Biochemist: The target is a bacterial 6-phosphogluconolactonase: MNHARIVPHGSQEQLAQETSRRVITVLEQAQDERGEATLVLTGGSMGNKVIQAIANDPDSALVDWSRVNVWWSDERFVPGADSERNGVQAADAAQGQLDLEWDRIHPIAASDEMSTAEEAAADYREELATAAEQEGSDSGLPYFDLMLLSLGPDTHVASLFPGREEVTVTSTPVMAVHDSPKPPPTRVTMTLPAINSAERVWLLVAGSAKAEALAAIRDPEATPQSAPGSAAPGSAVRGTEETLLLVTEDALPGLPQDPEG

The starting binder is a nanobody, numbered sequentially along its chain: QVQLQESGGGLVQPGGSLRLSCAASGSKIHRYAMGWYRQAPGKQREPVAISLTLLPPVYAEPVKGRFTISRDNAQNKVYLQMNSLKPEDTAVYYCWLKLRGSPPESWGQGTQVTVSS

This is the structural model for those sequences.
């Protein structure tokens, strides 16, 4: 059984810088093993700070960015240039500093590109399946070396919100979400099976506003076998080899730390 | 199966402006690199401006600061705003697109731009 390990940091800046080094190490190792690496990004202020830290990290030159495949775990179904788009925010954070290859960047379709979020979800499933076939897999998903996620104050990850049916879906890797509790209301999200297919899943937990959510996802009662993650979706994520909670110390007041590190 | 139709070419004085438009039909263009190539007499076809999703547009060095590429994905269109035109910009301009991971590119028929006194 793979248990999440807590890695504390003194500040958001330290979290971003240390996570940048961890990302670079994972991507370099994947490229040493397979000649390419696959990274799934998340939105949120901490997700964007990590991207910015990578772009400014001198060690980013150790990665061949032209052979990094980039995906998103979720996206806001709004026009493609909208500042609410996770993809737009990631591009702004990177500042063109990474030598990425355009045909290895896989944004989720926008509302000015597809008529419905369901069409955008189906489009992304097709793109994922094509990438899987190019890797010699019939699983419908490429190999994800690293899945970055942000933890919401309500414990959501991606666009999988507590108490919603989407958390329980196992029949598809990508689906539309409507009437989300946070604006914008329409989203496209990877499901838990897709998230949990990744070798490494890292949750970013920054700020004291996340303290209750962090405690909730660490509660042993949060992940019943009959409804994993239904009440606290962040409790149900796990990598096949590694699960990290990358946290700021102000999210930990009064909580036990995991001494594995 | 994507069909491209250019418009907006013509004859213009040096220092003038033109706006090229390209309409794509038969497919939505959100996963395409799209842009403009040109071919001057006696030269090879060369890239002019390429719009890339989530990356900065790429411009040929001679046109930087003078040409601007833009997209309207809802209308399946790409535009090239050409300002401060010079005689050396005289060429046939081709709309171009390429689907991610696909070897076949698609080309328009071309539109003539002539910059002359």
């Amino acid at each position: 059984m793979n248990h999440a390990r807590i890695v504390p940091h003194g500040s958001q800046e330290q979290l971003a810088q240390e996570t940048s080094r961890r990302v670079i190490t994972v991507l370099e190792q994947a490229q040493d093993e397979r000649g390419e690496a696959t990274l799934v990004l998340t939105g949120g202020s901490m997700g964007n700070k990590v991207i910015q830290a990578i772009a400014n990290d001198p060690d980013s030159a150790l990665v061949d960015w032209s052979r990094v495949n980039v995906w998103w775990s979720d996206e806001r179904f709004v026009p493609g240039a909208d500042s609410e788009r996770n993809g737009v925010q990631a591009a702004d954070a990177a500042q063109g500093q990474l030598d990425l290859e355009w045909d290895r960047i896989h944004p989720i379709a926008a509302s000015d590109e597809m008529s419905t979020a369901e069409e955008a979800a189906a489009d992304y499933r097709e793109e994922l399946a094509t990438a899987a076939e190019q890797e010699g897999s019939d699983s419908g998903l490429p190999y994800f070396d690293l899945m970055l996620l942000s933890l919401g104050p309500d414990t959501h990850v991606a666009s999988l919100f507590p108490g919603r049916e989407e958390v329980t879906v196992t029949s598809t890797p990508v689906m539309a979400v409507h009437d989300s509790p946070k604006p914008p209301p329409t989203r496209v999200t990877m499901t838990l099976p897709a998230i949990n297919s990744a070798e490494r899943v890292w949750l970013l937990v920054a700020g004291s506003a996340k303290a209750e959510a962090l405690a909730a996802i660490r509660d042993p009662e949060a992940t019943p076998q009959s409804a994993p993650g239904s009440a606290a979706p962040g409790s149900a994520v796990r990598g096949t080899e590694e699960t990290l909670l990358l946290v700021t110390e102000d999210a930990l007041p009064g909580l036990p730390q995991d001494p594995e590190g | 199966q994507v069909q491209l139709q250019e418009s907006g070419g013509g004859l213009v004085q040096p220092g003038g402006s033109l706006r090229l438009s390209c309409a794509a039909s038969g497919s939505k263009i959100h996963r395409y690199a799209m842009g403009w190539y040109r071919q001057a007499p006696g030269k090879q076809r060369e890239p002019v401006a390429i719009s890339l999703t989530l990356l900065p547009p790429v411009y040929a060095e001679p046109v930087k600061g003078r040409f601007t590429i833009s997209r309207d994905n809802a209308q399946n269109k790409v535009y090239l705003q050409m300002n401060s035109l010079k005689p050396e910009d005289t060429a046939v301009y081709y709309c171009w697109l390429k689907l991610r991971g696909s070897p076949p590119e698609s080309w328009g028929q071309g539109t003539q731009v002539t910059v002359s006194s």

Structural biologist: All the structures and effects here are computed predictions, with no binding measurements behind them.

Biochemist: What happens when binder methionine 34 goes to valine and leucine 54 to glycine?

Structural biologist: The modelled interaction gets much weaker, and the binder cannot be placed reliably. In CDR2, Leu54 rests against the target's Trp72, Gly87, Ala91 and Pro107, packing that glycine has no side chain to supply. Met34, in CDR1, makes no steady contact, so position 54 is the likelier cause.

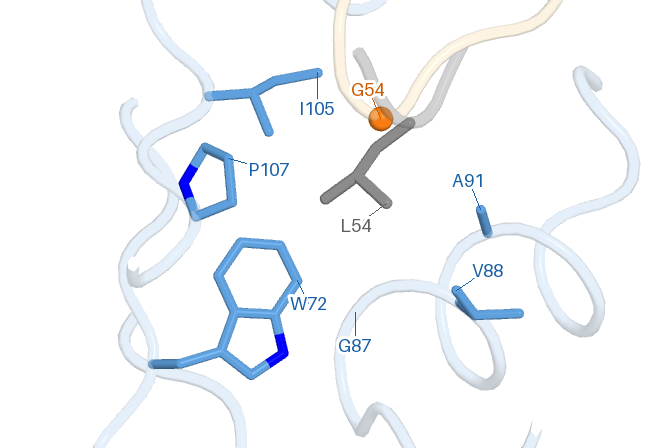
Leucine 54 to glycine, overlaid on the parent's pose, with the old side chain gray, the new residue orange, and target residues including Trp72, Ala91 and Pro107 blue. These views use one predicted model apiece and draw its polar contacts as dashes; the text follows the consensus of the predictions, so the two can differ.

Biochemist: How about histidine 30 to asparagine with arginine 100 to histidine?

Structural biologist: The modelled interface deteriorates sharply. In CDR3, Arg100 lies against target Trp102, Asp103, His106 and Pro107, hydrogen-bonds to the Ile105 backbone and forms a salt bridge with Glu127. The shorter, mostly neutral histidine only touches Asp103 and hydrogen-bonds to Glu127. Binder position 30 also switches its hydrogen bond from target Asp123 to Asp112, so either substitution could contribute.

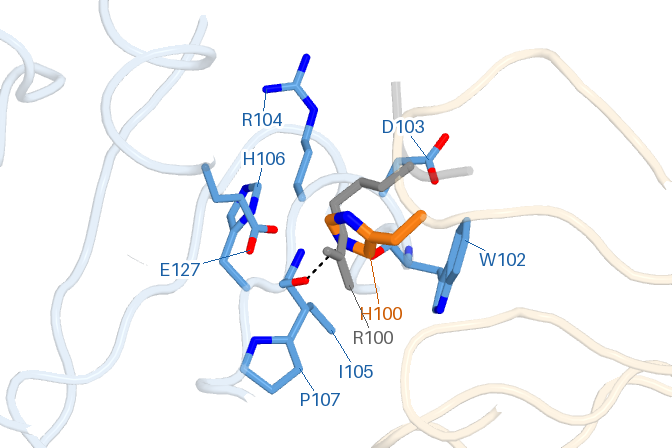
Arginine 100 to histidine, beside target Trp102, Asp103 and Glu127.

Biochemist: And leucine 99 to glutamate with glycine 101 to leucine?

Structural biologist: The modelled interaction gets stronger, and this design becomes the parent. In CDR3, Gly101 only grazes target Asp103, whereas Leu101 nestles against His106, Thr130, Ala131 and Gln134, with a backbone hydrogen bond to Gln134. Binder position 99 skims target Trp102 either way. The added packing along the target helix is a plausible explanation, although the substitutions are not separated.

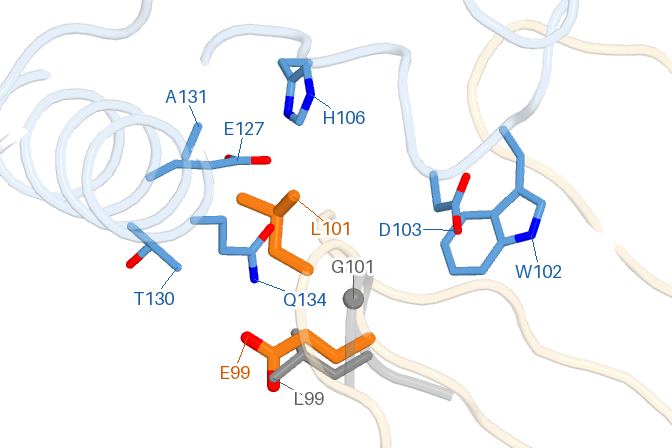
Glycine 101 to leucine and leucine 99 to glutamate, with target Trp102, His106, Thr130 and Gln134.

Biochemist: What does leucine 54 to glycine do alone?

Structural biologist: By the model, the design is far less likely to bind. The packing around target Trp72 and Pro107 disappears and the binder shifts, with Gly54 making a backbone hydrogen bond to target Glu113. Binder Leu55 also leaves target Trp102. This suggests that Leu54 is a hydrophobic anchor for the pose.

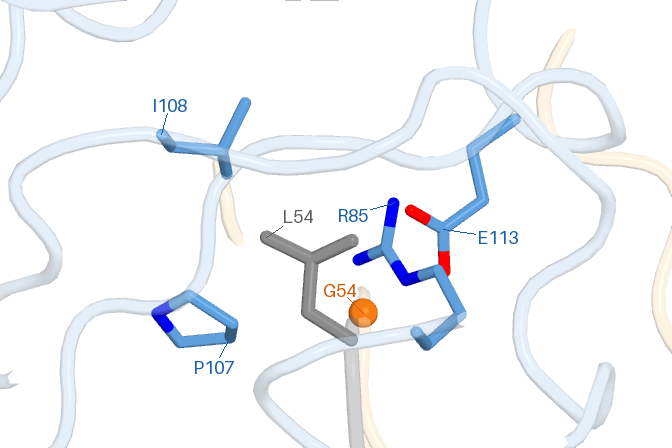
Leucine 54 to glycine, with the parent overlaid on the new pose, near target Pro107 and Glu113.

Biochemist: What about glutamate 99 to lysine and serine 102 to glutamine?

Structural biologist: The modelled interface deteriorates. Both new CDR3 residues merely brush the target. Binder Thr53 and Arg100 gain hydrogen bonds to target Trp102, but His30, Leu54 and Lys98 lose packing against target Ala109, Ala91 and Trp102, respectively. Those losses may outweigh the gains.

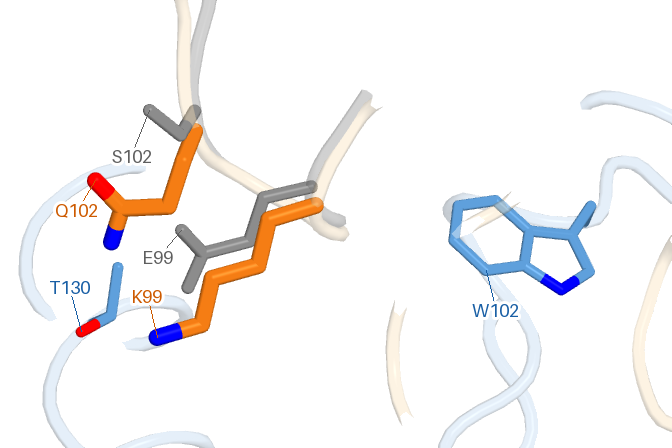
Glutamate 99 to lysine and serine 102 to glutamine, near target Trp102 and Thr130.

Biochemist: Suppose arginine 100 goes to leucine and leucine 101 to threonine.

Structural biologist: The modelled interaction weakens greatly, leaving no dependable pose. Leucine cannot reproduce arginine's salt bridge to target Glu127, and threonine offers less hydrophobic surface to the helix around Ala131. Either loss could matter.

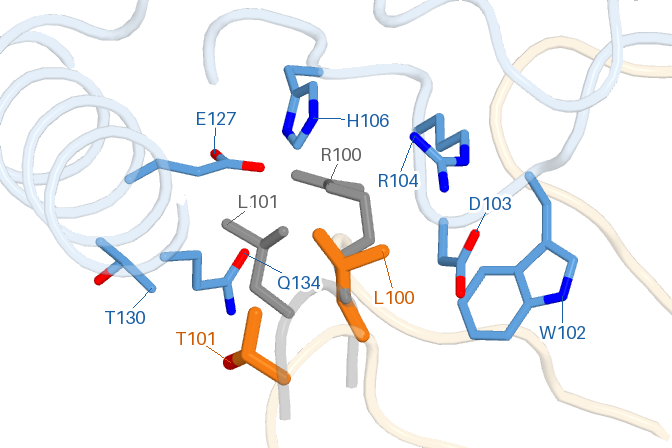
Arginine 100 to leucine and leucine 101 to threonine, with target His106, Glu127 and Gln134.

Biochemist: And histidine 30 to tyrosine with leucine 54 to serine?

Structural biologist: Binding becomes much less likely, by the model, and the binder's placement is uncertain. Small, polar serine seems a poor fit for the patch around target Trp72. The bulkier tyrosine may also disrupt binder His30's hydrogen bond to target Asp123.

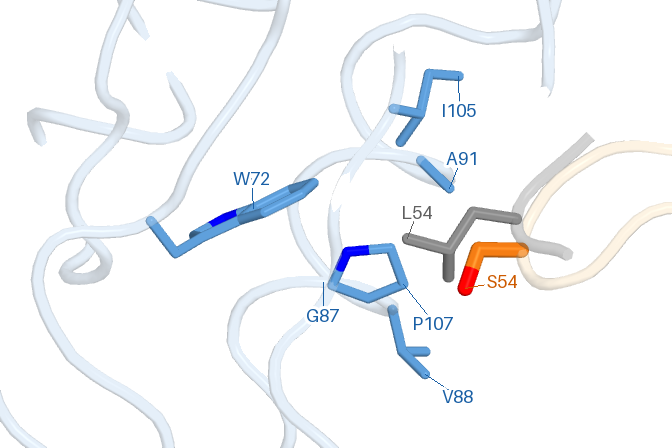
Leucine 54 to serine, overlaid on the parent's pose, near target Trp72, Ala91 and Pro107.

Biochemist: How does leucine 54 to tyrosine fare?

Structural biologist: The modelled interaction gets weaker. Tyrosine keeps leucine's partners and adds target Val88, yet binder Lys98 loses target Trp102, and binder Leu101 loses target Ala131. The penalty is milder than with glycine, which suggests that this patch needs filling but an aromatic ring unsettles packing elsewhere.

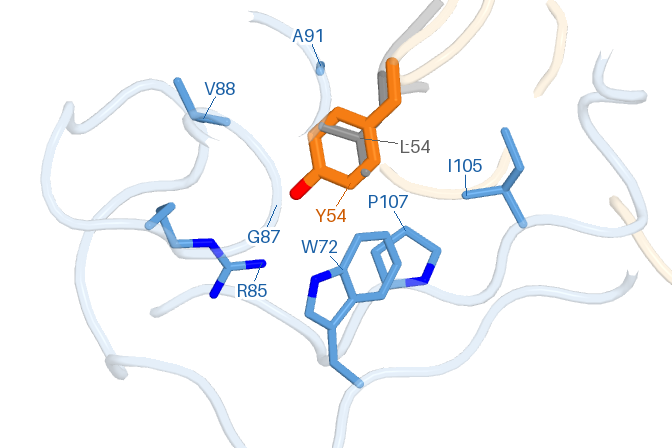
Leucine 54 to tyrosine, among target Trp72, Val88, Ala91 and Pro107.

Biochemist: What follows from lysine 28 to tyrosine?

Structural biologist: The modelled interface deteriorates markedly. This CDR1 position sits against target Met114 before and after, so the contacts do not explain the result. Losing a positive charge near an acidic surface is one possibility.

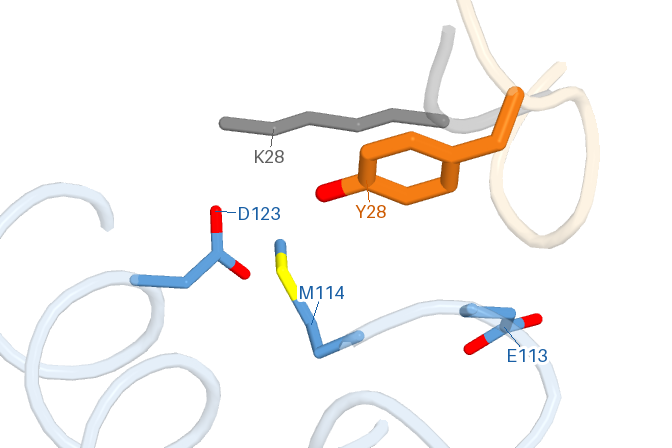
Lysine 28 to tyrosine, with the parent overlaid on the new pose, near target Glu113, Met114 and Asp123.

Biochemist: And arginine 31 to lysine with arginine 100 to asparagine?

Structural biologist: The modelled interaction is far weaker, with no trustworthy pose. In the parent's CDR1, Arg31 forms salt bridges with target Asp123, Glu126 and Glu127 and hydrogen-bonds to the Asp123 backbone. Lysine keeps the charge but lacks arginine's broad array of hydrogen-bond donors, while Asn100 has no charge. Their separate effects are unknown.

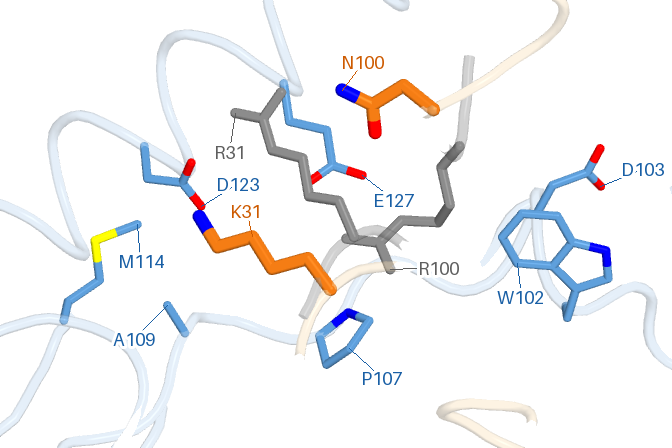
Arginine 31 to lysine and arginine 100 to asparagine, overlaid on the parent's pose, near target Trp102, Asp123 and Glu127.

Biochemist: What does methionine 34 to valine do alone?

Structural biologist: The modelled interface is essentially unchanged, and the parent keeps methionine. Neither residue steadily touches the target, although binder His30 loses contact with target Ala109. This supports Gly54 as the cause of the loss when the two substitutions are paired.

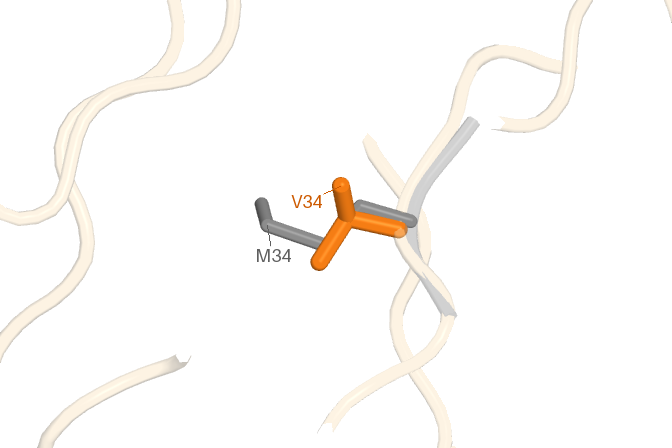
Methionine 34 to valine, with no target residue close enough to draw.

Biochemist: How about lysine 98 to leucine with leucine 101 to aspartate?

Structural biologist: The model makes this design far less likely to bind and cannot place it confidently. In the parent's CDR3, Lys98 leans on target Trp102. Aspartate at binder position 101 would replace hydrophobic packing with a negative charge near target Glu127, which looks unfavorable, but both substitutions may contribute.

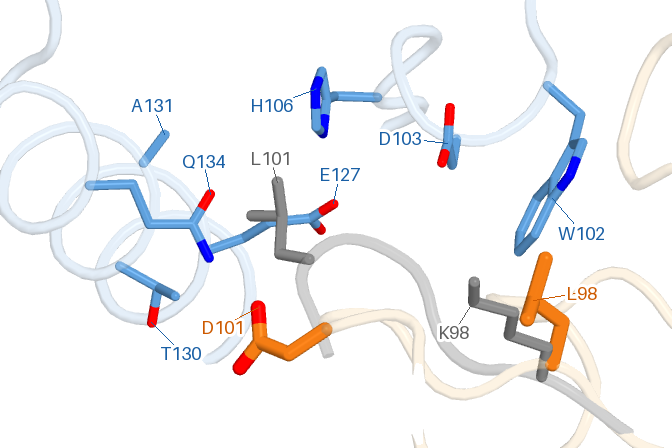
Lysine 98 to leucine and leucine 101 to aspartate, overlaid on the parent's pose, near target Trp102, Glu127 and Ala131.

Biochemist: And lysine 28 to methionine with arginine 100 to asparagine?

Structural biologist: The modelled interaction weakens substantially. Asn100 hydrogen-bonds to target His106, Glu127 and the Ile105 backbone, but the salt bridge is gone. Met28 loses the contact with target Met114 and only grazes Glu113. Each substitution removes a positive charge, which neutral contacts may not replace on this acidic surface.

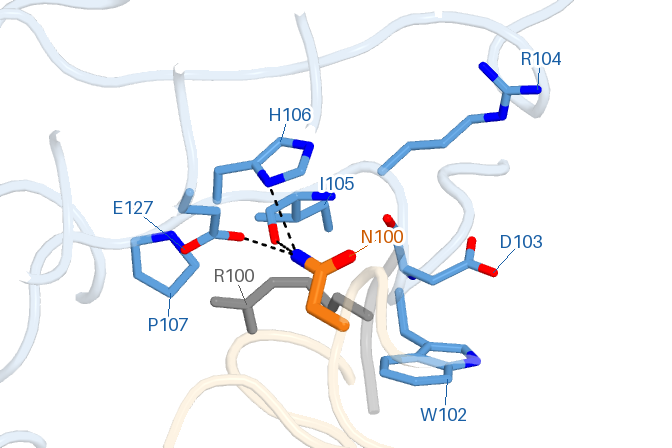
Arginine 100 to asparagine, beside target Ile105, His106 and Glu127.

Biochemist: What about tyrosine 32 to phenylalanine and leucine 55 to aspartate?

Structural biologist: The modelled interface deteriorates severely, and no reliable arrangement emerges. In CDR2, Leu55 sits against target Leu100, Trp102 and Ile105, a hydrophobic cluster where burying a carboxylate should be costly. Tyr32, in CDR1, hardly reaches the target, making it the less likely cause.

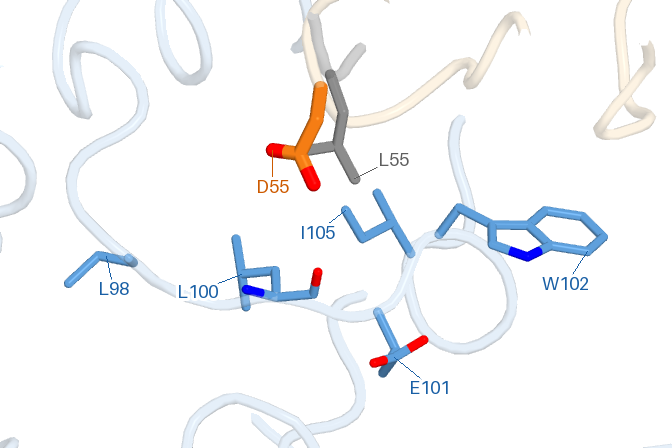
Leucine 55 to aspartate, overlaid on the parent's pose, near target Leu100, Trp102 and Ile105.

Biochemist: Suppose arginine 31 goes to glutamate.

Structural biologist: The design is much less likely to bind, by the model, and its pose is unresolved. The substitution reverses the charge facing target Asp123, Glu126 and Glu127, probably turning salt bridges into repulsion.

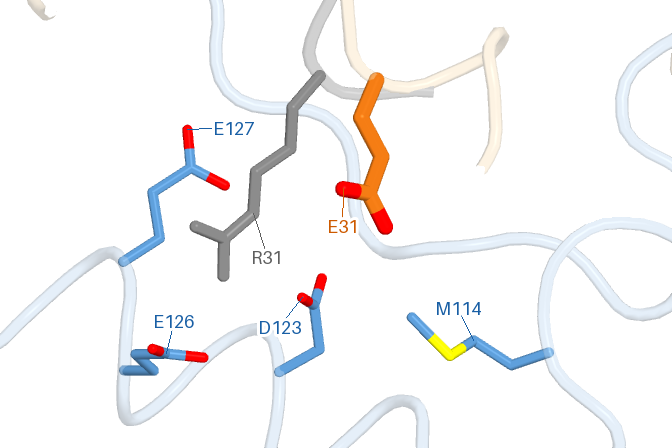
Arginine 31 to glutamate, overlaid on the parent's pose, near target Asp123, Glu126 and Glu127.

Biochemist: How does proline 104 to glutamate fare?

Structural biologist: The modelled interface improves, making this design the parent. Neither residue at this CDR3 position steadily contacts the target, and binder His30 loses its packing against target Ala109, so the contacts offer no explanation. Removing proline's backbone constraint might help the loop settle, but that is conjecture.

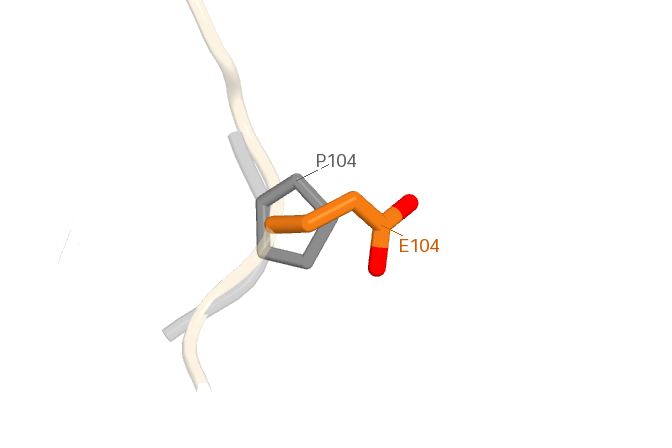
Proline 104 to glutamate, with no target residue near enough to show.

Biochemist: And alanine 33 to leucine?

Structural biologist: The modelled interaction gets much weaker. This CDR1 position touches target Trp102 with either residue, so no lost contact accounts for it. Leucine may be too bulky where binder Leu52, Leu55, Lys98 and Arg100 already gather around that tryptophan.

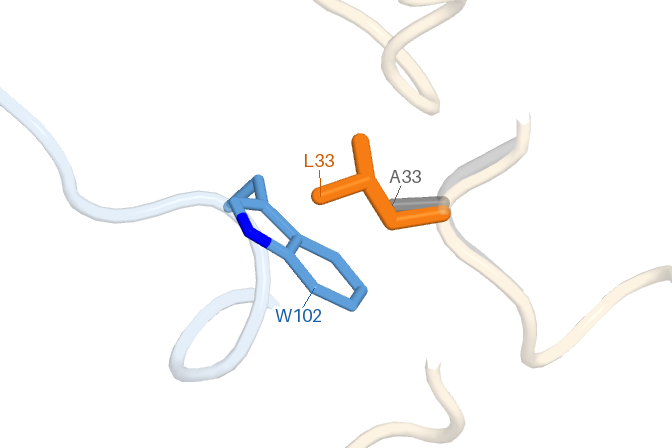
Alanine 33 to leucine, beside target Trp102.

Biochemist: Which design comes out best overall?

Structural biologist: The one carrying leucine 99 to glutamate, glycine 101 to leucine and proline 104 to glutamate. Its interface is confidently predicted, and its modelled interaction is far stronger than the starting binder's.

Its sequence is: QVQLQESGGGLVQPGGSLRLSCAASGSKIHRYAMGWYRQAPGKQREPVAISLTLLPPVYAEPVKGRFTISRDNAQNKVYLQMNSLKPEDTAVYYCWLKERLSPEESWGQGTQVTVSS

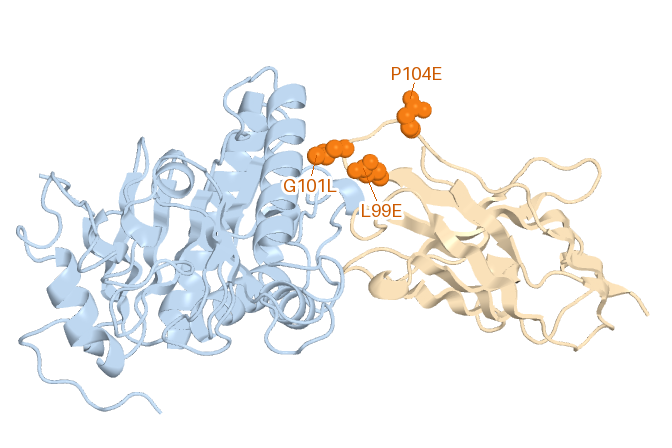
The whole final complex, with the target pale blue, the binder pale orange and the substituted side chains as orange spheres.

Biochemist: So what does this target want from a binder?

Structural biologist: The predictions favor hydrophobic packing alongside well-placed positive charge. Leucine suits binder position 54 against target Trp72 and Pro107, where glycine and tyrosine both do worse. Paired substitutions also suggest leucine at 55, against target Trp102 and Ile105, and at 101, against the helix bearing Thr130 and Gln134. Arginine is favored at binder position 31, facing target Asp123, Glu126 and Glu127, and probably at 100, where it combines packing with a salt bridge.

In the binder, the predictions also favor a small residue at 33, lysine at 28 and, for unclear reasons, glutamate over proline at 104. They argue against shrinking the leucine anchors, putting acidic residues in their place, or removing the positive charges that face the target's acidic surface.